User: The target is the chemotaxis protein CheW from Gluconobacter: MSQILIFSSNNQEYSIDIRCVKEIRNWINSTPVPDSSEFLEGIINIRGSVIPLIDFSKKINASGMKHEKKAIIVVEGNNKIISFSVEDVLEILDFEQENLKDFSNLNLNENCSFFEGIINLENRNIFKIDESLFIKDCIHGD

The starting nanobody, numbered sequentially along its chain, is: QVQLVESGGGLVQPGRSLRLSCAASGYEDPARVMAWYRQAPGKQRELVASIFSGGRTSYADSVKGRFTISRDNGKNTVYLQMNSLKPEDTAVYYCNVFFSPYWGQGTQVTVSS

The predicted pose of the binder on its target:
């Protein structure tokens, strides 16, 4: 049993293993980086460390109603630290691997290779992120 | 300038209750998440309860149904109501905001017969 942080973007719920979460901040403006990827919002300074800020909604190519970004999630993995902006952070839930449904039954968009599967809880469908793949994809930008 | 001050701990018998309080200062905005952790001697600090600005809460399995986290709306003040205390709840209790690396001195809770 492990714990996952639940957050929202574009009326969808997503999750990431709480162990990779370094910090959760209220959303702040970033410093834009010239000639960068469309999903890089900019850079932010957290206690002297310069960290990229990824727009999560753009990274997953989400569409639909856009809401105000209220939070930044700072994560560490693969000896890298990144952050991403989301609409809100919602809760922490206990997670059992047996409750994870893989994508083989869903035919989802190839642009979201860092989703590990979907957790189905009481009529909630929560996309589970593989934090290592997500961080790698954000840094390499292939 | 960030300051976390926990209070409300003490020595109590099993089955009794305590209410912990924490005031966090040095932050300009209300935190999106506030939490209580505890650390028993020789053990790692563990997450006990969390509360998000949207009102949702979560609890460690060992305290579900006995502990209740709450917060003042729009402020960085968080509470932990601890009922039906057990000896295994003995620990130093710490609050946290933003899942940040800043910690206060904590408040000692001791449950002994």
């Amino acid at each position: 049993m492990s714990q996952i942080l639940i957050f929202s973007s574009n009326n969808q719920e997503y999750s990431i293993d709480i162990r990779c979460v370094k910090e959760i901040r209220n959303w702040i403006n970033s410093t834009p980086v010239p000639d960068s990827s469309e999903f890089l919002e900019g850079i932010i300074n957290i206690r002297g460390s310069v960290i990229p800020l990824i727009d999560f909604s753009k990274k997953i190519n989400a569409s639909g109603m856009k809401h105000e970004k209220k939070a930044i999630i700072v994560v560490e993995g693969n000896n890298k630290i990144i952050s991403f902006s989301v609409e809100d952070v919602l809760e922490i839930l206990d997670f059992e691997q047996e409750n994870l449904k893989d994508f083989s039954n869903l035919n989802l968009n190839e642009n979201c290779s860092f989703f590990e599967g979907i957790i189905n809880l009481e009529n909630r469908n929560i996309f589970k992120i593989d934090e290592s793949l997500f961080i790698k994809d954000c840094i390499h930008g292939d | 300038q960030v300051q976390l001050v926990e209070s409300g701990g003490g020595l109590v018998q099993p089955g009794r209750s305590l209410r912990l309080s924490c005031a966090a200062s040095g932050y300009e905005d209300p935190a999106r998440v506030m939490a209580w952790y505890r650390q028993a001697p020789g053990k790692q600090r563990e997450l006990v309860a969390s509360i998000f600005s949207g009102g949702r809460t979560s609890y460690a399995d060992s305290v579900k149904g006995r502990f209740t986290i709450s917060r003042d709306n729009g402020k960085n003040t968080v509470y932990l109501q601890m009922n039906s205390l057990k000896p295994e709840d003995t620990a130093v209790y710490y609050c946290n905001v933003f899942f940040s690396p800043y910690w206060g001195q904590g408040t000692q809770v001791t449950v002994s017969s």

Model: All structures and outcomes here are a model's predictions, plausible but unconfirmed by measurement.

User: The first round puts asparagine in place of Gly54 and histidine in place of Ser58, both in the binder's CDR2. Gly54 has no steady contact, and Ser58 touches the target's Ile92. What happens?

Model: Predicted binding is improved, and this becomes the working design. Asn54 hydrogen-bonds to the target's backbone at Leu90. His58 keeps the Ile92 contact, reaches the target's Gln3, Leu93 and Asp94, and hydrogen-bonds to Asp94. Longer polar side chains probably help along this strand, though neither mutation can be credited alone.

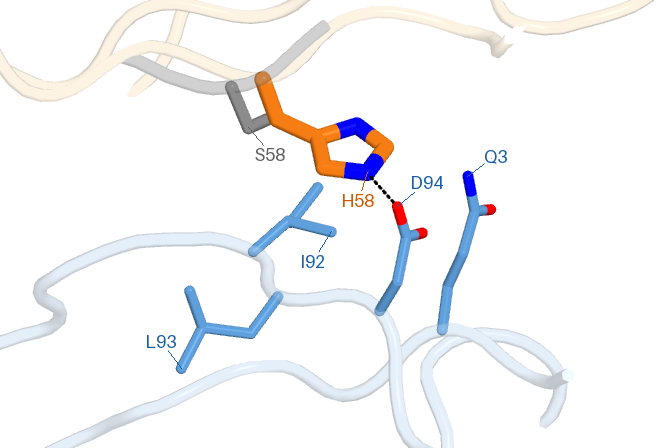
Histidine (orange) in place of Ser58 (gray), with the target's Gln3, Ile92, Leu93 and Asp94 in blue. Only one of the repeated predictions is pictured each time, with dashes for its possible hydrogen bonds; some don't hold up in repeat predictions, and the text doesn't count them.

User: What about isoleucine in place of Arg32 in CDR1? The arginine forms a salt bridge with the target's Asp88 and lies against Val89 and the similarly charged Lys70.

Model: The variant is expected to be a stronger binder and is carried forward. Ile32 nestles among the target's Ile24, Asn26, Ala71 and Val89. A fit to this largely nonpolar patch, plus relief from charge repulsion, apparently outweighs the lost salt bridge.

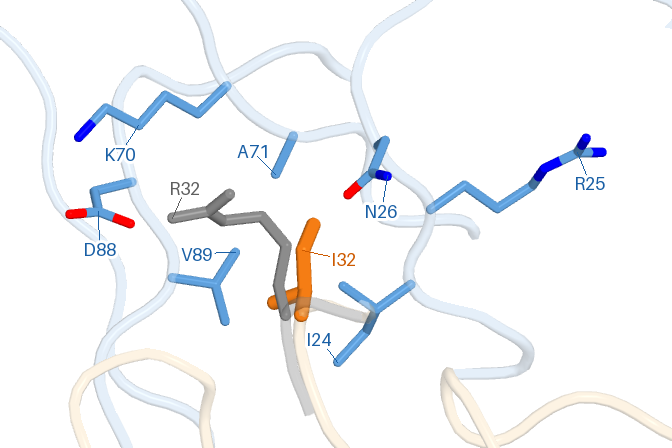
Isoleucine in place of Arg32, with target residues including Ile24, Lys70, Ala71, Asp88 and Val89.

User: Next come threonine in place of Val33 in CDR1 and threonine in place of Pro101 in CDR3. The valine touches the target's Ile24, the proline its Arg47.

Model: This pair comes out far behind in the prediction and is dropped. The model cannot place the binder reliably, so there are no new contacts to read. A hydroxyl beside nonpolar Ile24 or a loop loosened by losing proline could be responsible.

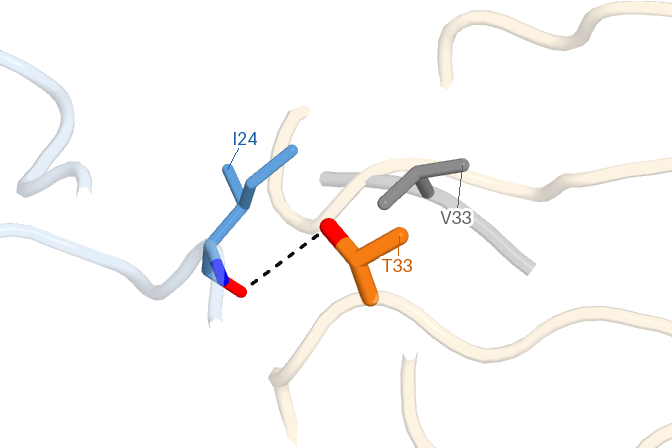
Threonine in place of Val33, with the target's Ile24.

User: Suppose CDR3 takes histidine in place of Phe99 and phenylalanine in place of Pro101. Phe99 contacts the target's Ile18, Ile24 and Ile92, while Pro101 rests on its Arg47.

Model: Predicted binding is about unchanged, so the working design stays. His99 makes a backbone hydrogen bond to the target's Arg47, and Phe101 meets its Lys22, Glu23, Val74 and Ile81. The binder's Phe98 picks up the target's Ile18 and Val21, while its Ile32, Ser100 and Tyr102 lose contacts. The loop seems to resettle, with gains offsetting losses.

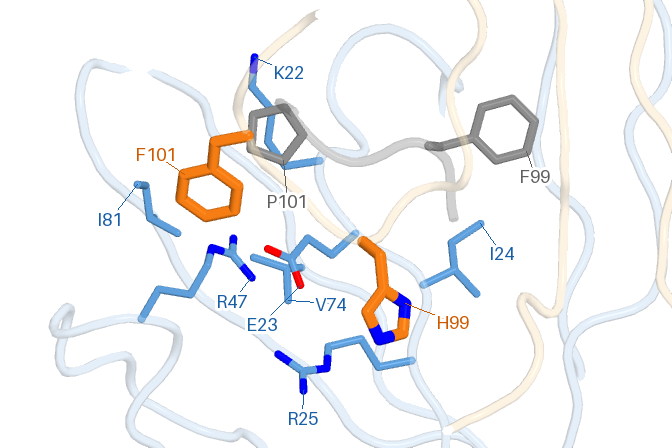
Histidine in place of Phe99 and phenylalanine in place of Pro101, with the old binder laid onto the new pose near the target's Lys22, Glu23, Arg47, Val74 and Ile81.

User: How do asparagine in place of His58 and threonine in place of Ser100 fare? His58 touches the target's Ile92 and hydrogen-bonds to Asp94. Ser100, in CDR3, touches the target's Glu23.

Model: Predicted binding is sharply reduced, and neither is kept. Asn58 hydrogen-bonds to the target's Gln3 and Ile92 backbone but loses Asp94. Thr100 still touches Glu23, yet the binder's Phe98 loses its backbone hydrogen bond with the target's Ile24, and Phe99 leaves Ile24 and Ile92. Both phenylalanines find other contacts, apparently too little compensation. Either mutation could be the cause.

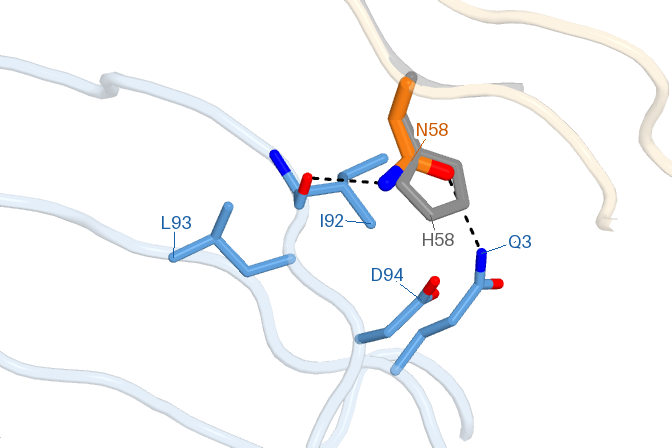
Asparagine in place of His58, with the target's Gln3, Ile92, Leu93 and Asp94.

User: This round has aspartate in place of Glu28 in CDR1 and tryptophan in place of Phe52 in CDR2. Glu28 has no lasting contact, whereas Phe52 sits against the target's Leu5 and Val89 through Ile92.

Model: The result is expected to be a much weaker binder and is set aside. Asp28 also finds no partner. Trp52 covers a similar patch, trading the target's Leu90 for Ile24, while the binder's Val33 loses Ile24. The larger ring may crowd its neighbor, although the paired mutations leave that uncertain.

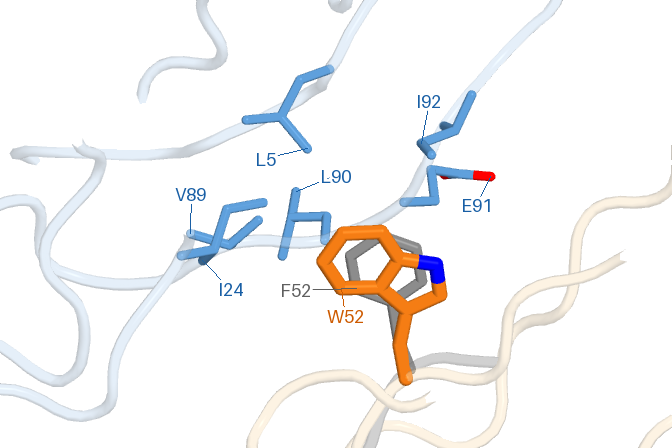
Tryptophan in place of Phe52, with the target's Leu5, Ile24 and Val89 through Ile92.

User: What about lysine in place of Arg56 in CDR2? The arginine forms a salt bridge with the target's Glu91 but also sits near its positive Arg124.

Model: The two come out roughly level in the prediction, and arginine stays. Lys56 touches Glu91 with neither the salt bridge nor the close approach to Arg124. Those changes may cancel, while the retained positive charge still suits an acidic neighbor.

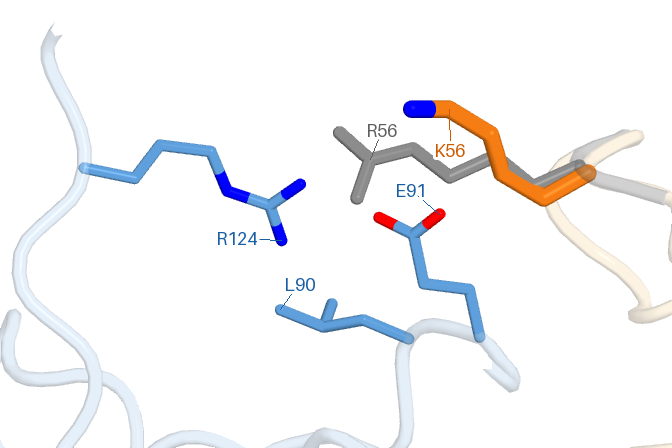
Lysine in place of Arg56, with the target's Leu90, Glu91 and Arg124.

User: And isoleucine in place of Arg56, that same partner of the target's Glu91?

Model: Predicted binding is reduced, so it is not adopted. Ile56 still touches Glu91, and the binder's Phe98 gains the target's Asn26. Since lysine is tolerated without a salt bridge, the likely cost is losing the positive charge.

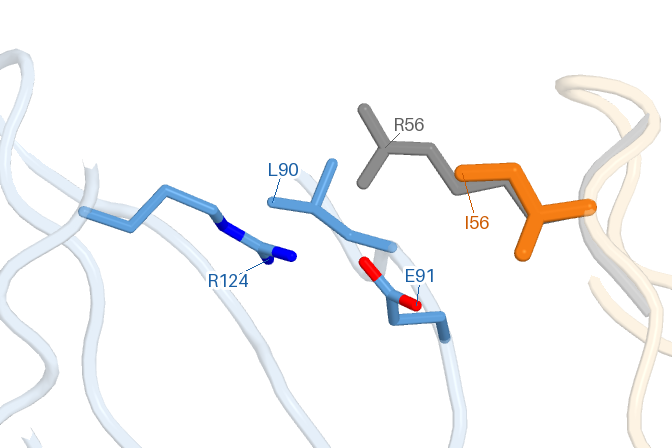
Isoleucine in place of Arg56, with the target's Leu90, Glu91 and Arg124.

User: How does tyrosine in place of Arg56 do, again facing the target's Glu91?

Model: It falls far behind in the prediction, and the working design keeps arginine. Tyr56 lies against Glu91 but offers no countercharge. The contacts do not explain why the cost is greater than with isoleucine.

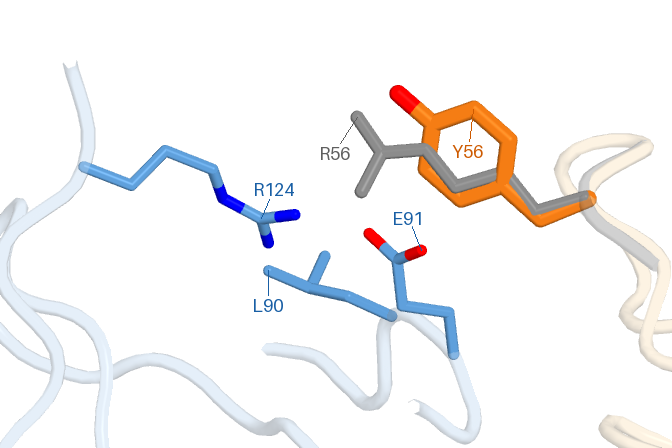
Tyrosine in place of Arg56, with the target's Leu90, Glu91 and Arg124.

User: Back in CDR3, what comes of aspartate in place of Phe99, whose ring touches the target's Ile18, Ile24 and Ile92?

Model: Predicted binding is essentially unchanged, and Phe99 stays. Asp99 gives up those contacts and makes a backbone hydrogen bond to the target's Arg47. The binder's Phe98 now reaches Ile18, and its framework Leu47 reaches Ile92. These residues seem to cover for the missing ring.

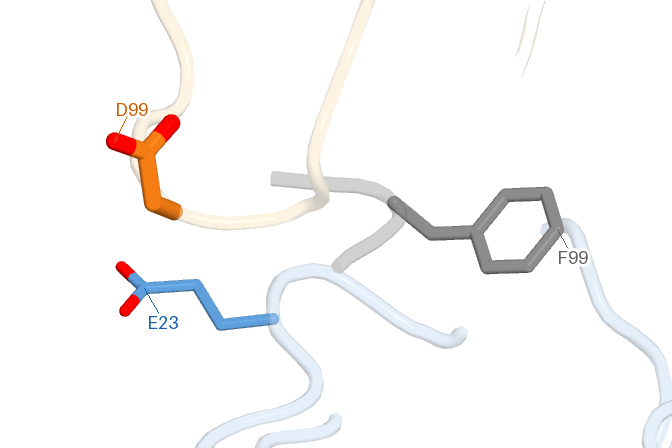
Aspartate in place of Phe99, with the old binder laid onto the new pose beside the target's Glu23.

User: Next is proline in place of Phe52, the ring against the target's Leu5 and Val89 through Ile92.

Model: A far weaker binder is expected, and the mutation is discarded. No dependable binding arrangement emerges. Proline probably cannot cover the surface that the ring does, and it may also distort CDR2.

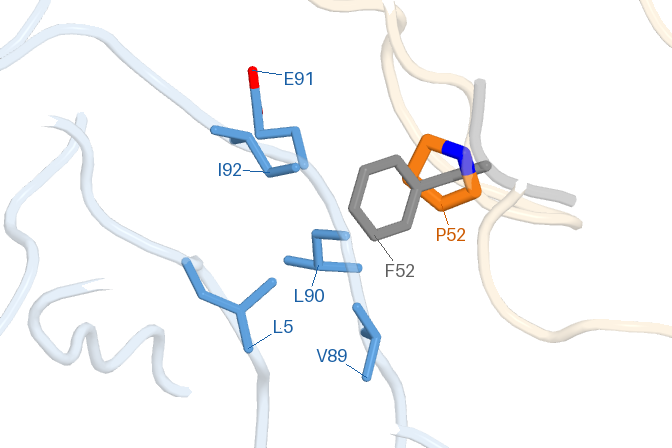
Proline in place of Phe52, with the target's Leu5 and Val89 through Ile92.

User: What does tyrosine in place of Ser100 do? The serine touches the target's Glu23.

Model: The prediction is about even, leaving the working design as it is. Tyr100 pairs backbone to backbone with the target's Lys22 and makes a backbone hydrogen bond to its Arg47. The binder's Leu47 and Phe98 gain contacts, but Phe99 loses the target's Ile24 and Ile92, and Ile32 loses Ala71. This looks like another even exchange around CDR3.

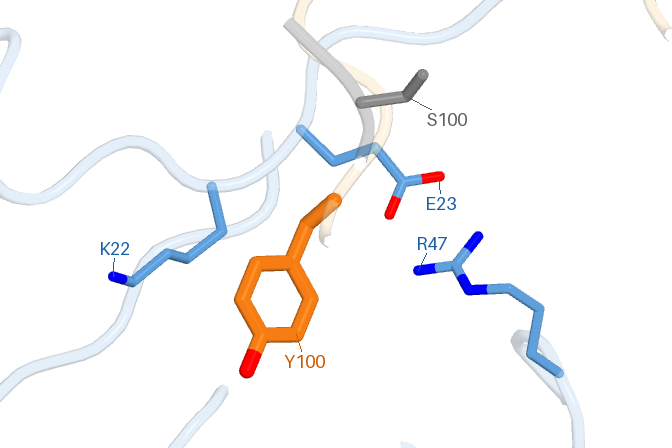
Tyrosine in place of Ser100, with the target's Lys22, Glu23 and Arg47.

User: And glycine in place of Phe98? This CDR3 residue touches the target's Ile24 and Arg25, and its backbone hydrogen-bonds to that of Ile24.

Model: Glycine comes out ahead in the prediction and joins the working design. Gly98 keeps the backbone bond and sheds the other contacts, so contacts alone do not explain the gain. Perhaps removing the ring lets the loop settle more easily against the target's strand.

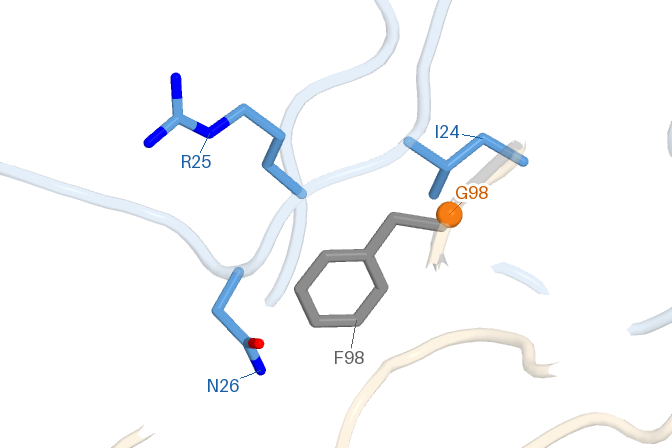
Glycine in place of Phe98, with the target's Ile24, Arg25 and Asn26.

User: Now consider tyrosine in place of Ile32, which sits among the target's Ile24, Asn26, Ala71 and Val89.

Model: This is expected to be a weaker binder, so Ile32 remains. Tyr32 touches the target's Asn26, Lys70 and Ala71 and hydrogen-bonds to the Lys70 backbone, but loses Ile24 and Val89. Like arginine, it may be too long and polar for this patch.

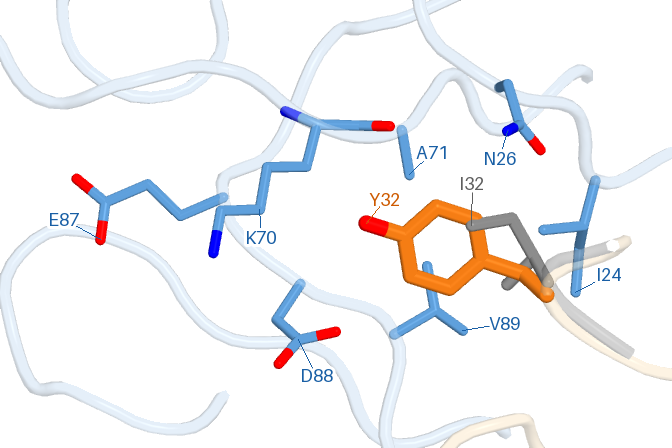
Tyrosine in place of Ile32, with target residues including Ile24, Asn26, Lys70, Ala71 and Val89.

User: What about threonine in place of Asp29, a CDR1 residue that only grazes the target's Asn26?

Model: Predicted binding hardly moves, and the mutation is not kept. Thr29 has no steady contact, while the binder's Glu28 now touches Asn26. Position 29 probably contributes little.

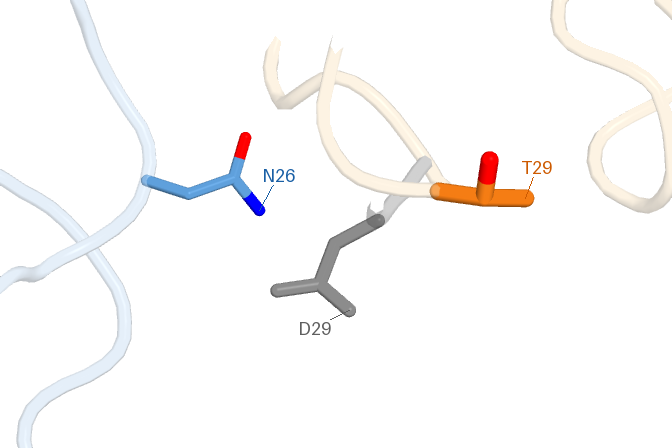
Threonine in place of Asp29, with the target's Asn26.

User: How does glutamate in place of Phe52 fare, where the ring meets the target's Leu5 and Val89 through Ile92?

Model: Predicted binding is greatly reduced, and Phe52 stays. The model finds no convincing placement for the binder. A negative charge is likely a poor match for a mostly nonpolar patch that also includes the target's acidic Glu91.

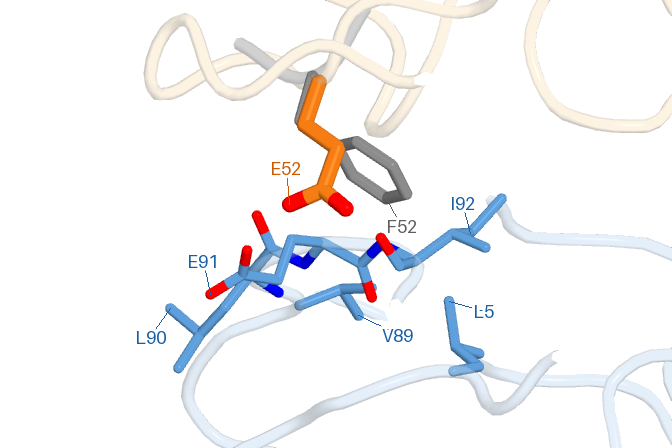
Glutamate in place of Phe52, with the variant laid onto the earlier design's pose by the target's Leu5 and Val89 through Ile92.

User: And proline in place of Ala31 in CDR1, which just brushes the target's Asn26?

Model: It comes out about level in the prediction, so alanine remains. Pro31 touches Asn26 just as lightly, which suggests a peripheral position.

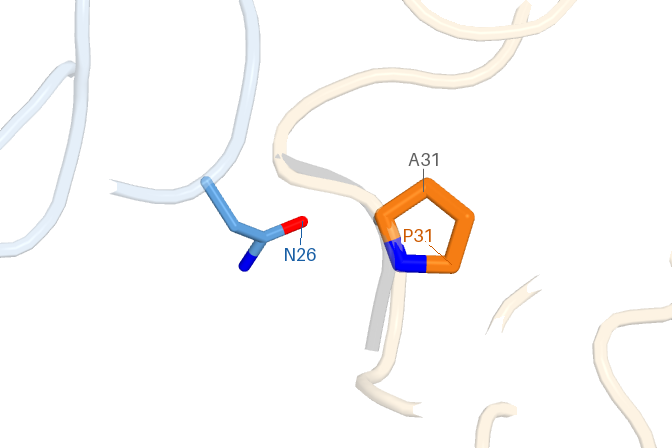
Proline in place of Ala31, with the target's Asn26.

User: Which design is best overall?

Model: It has isoleucine in place of Arg32, asparagine in place of Gly54, histidine in place of Ser58 and glycine in place of Phe98. It is expected to be a much stronger binder than the starting nanobody, and its interface is modelled with confidence.

Its sequence is: QVQLVESGGGLVQPGRSLRLSCAASGYEDPAIVMAWYRQAPGKQRELVASIFSNGRTHYADSVKGRFTISRDNGKNTVYLQMNSLKPEDTAVYYCNVGFSPYWGQGTQVTVSS

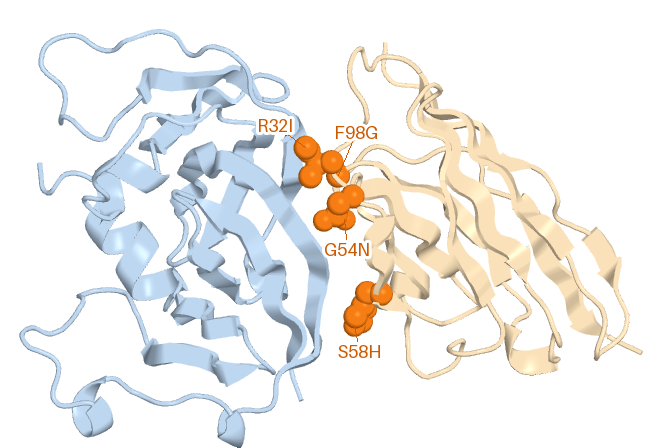
The final complex, with the target pale blue, the binder pale orange and the side chains that differ from the start as orange spheres.

User: What does this target want from a binder?

Model: The predictions favor well-sized nonpolar side chains against the target's strands around Ile24 and Val89 through Ile92. On the binder, that means phenylalanine at 52 and isoleucine at 32, probably with valine at 33. Around them, they favor a positive charge at 56 facing the target's Glu91, and the hydrogen-bonding pair Asn54 and His58, whose separate contributions are unknown.

In CDR3, they favor a backbone hydrogen bond from position 98 to the target's Ile24, with glycine preferred over phenylalanine. Binder positions 99 to 101 accept several substitutions without gain, as 29 and 31 do for those tried.

The predictions argue against proline or glutamate at 52, uncharged isoleucine or tyrosine at 56, and long polar side chains at 32. Tryptophan at 52, asparagine at 58 and threonine at 33, 100 or 101 also warrant caution, though each falls behind only as part of a pair.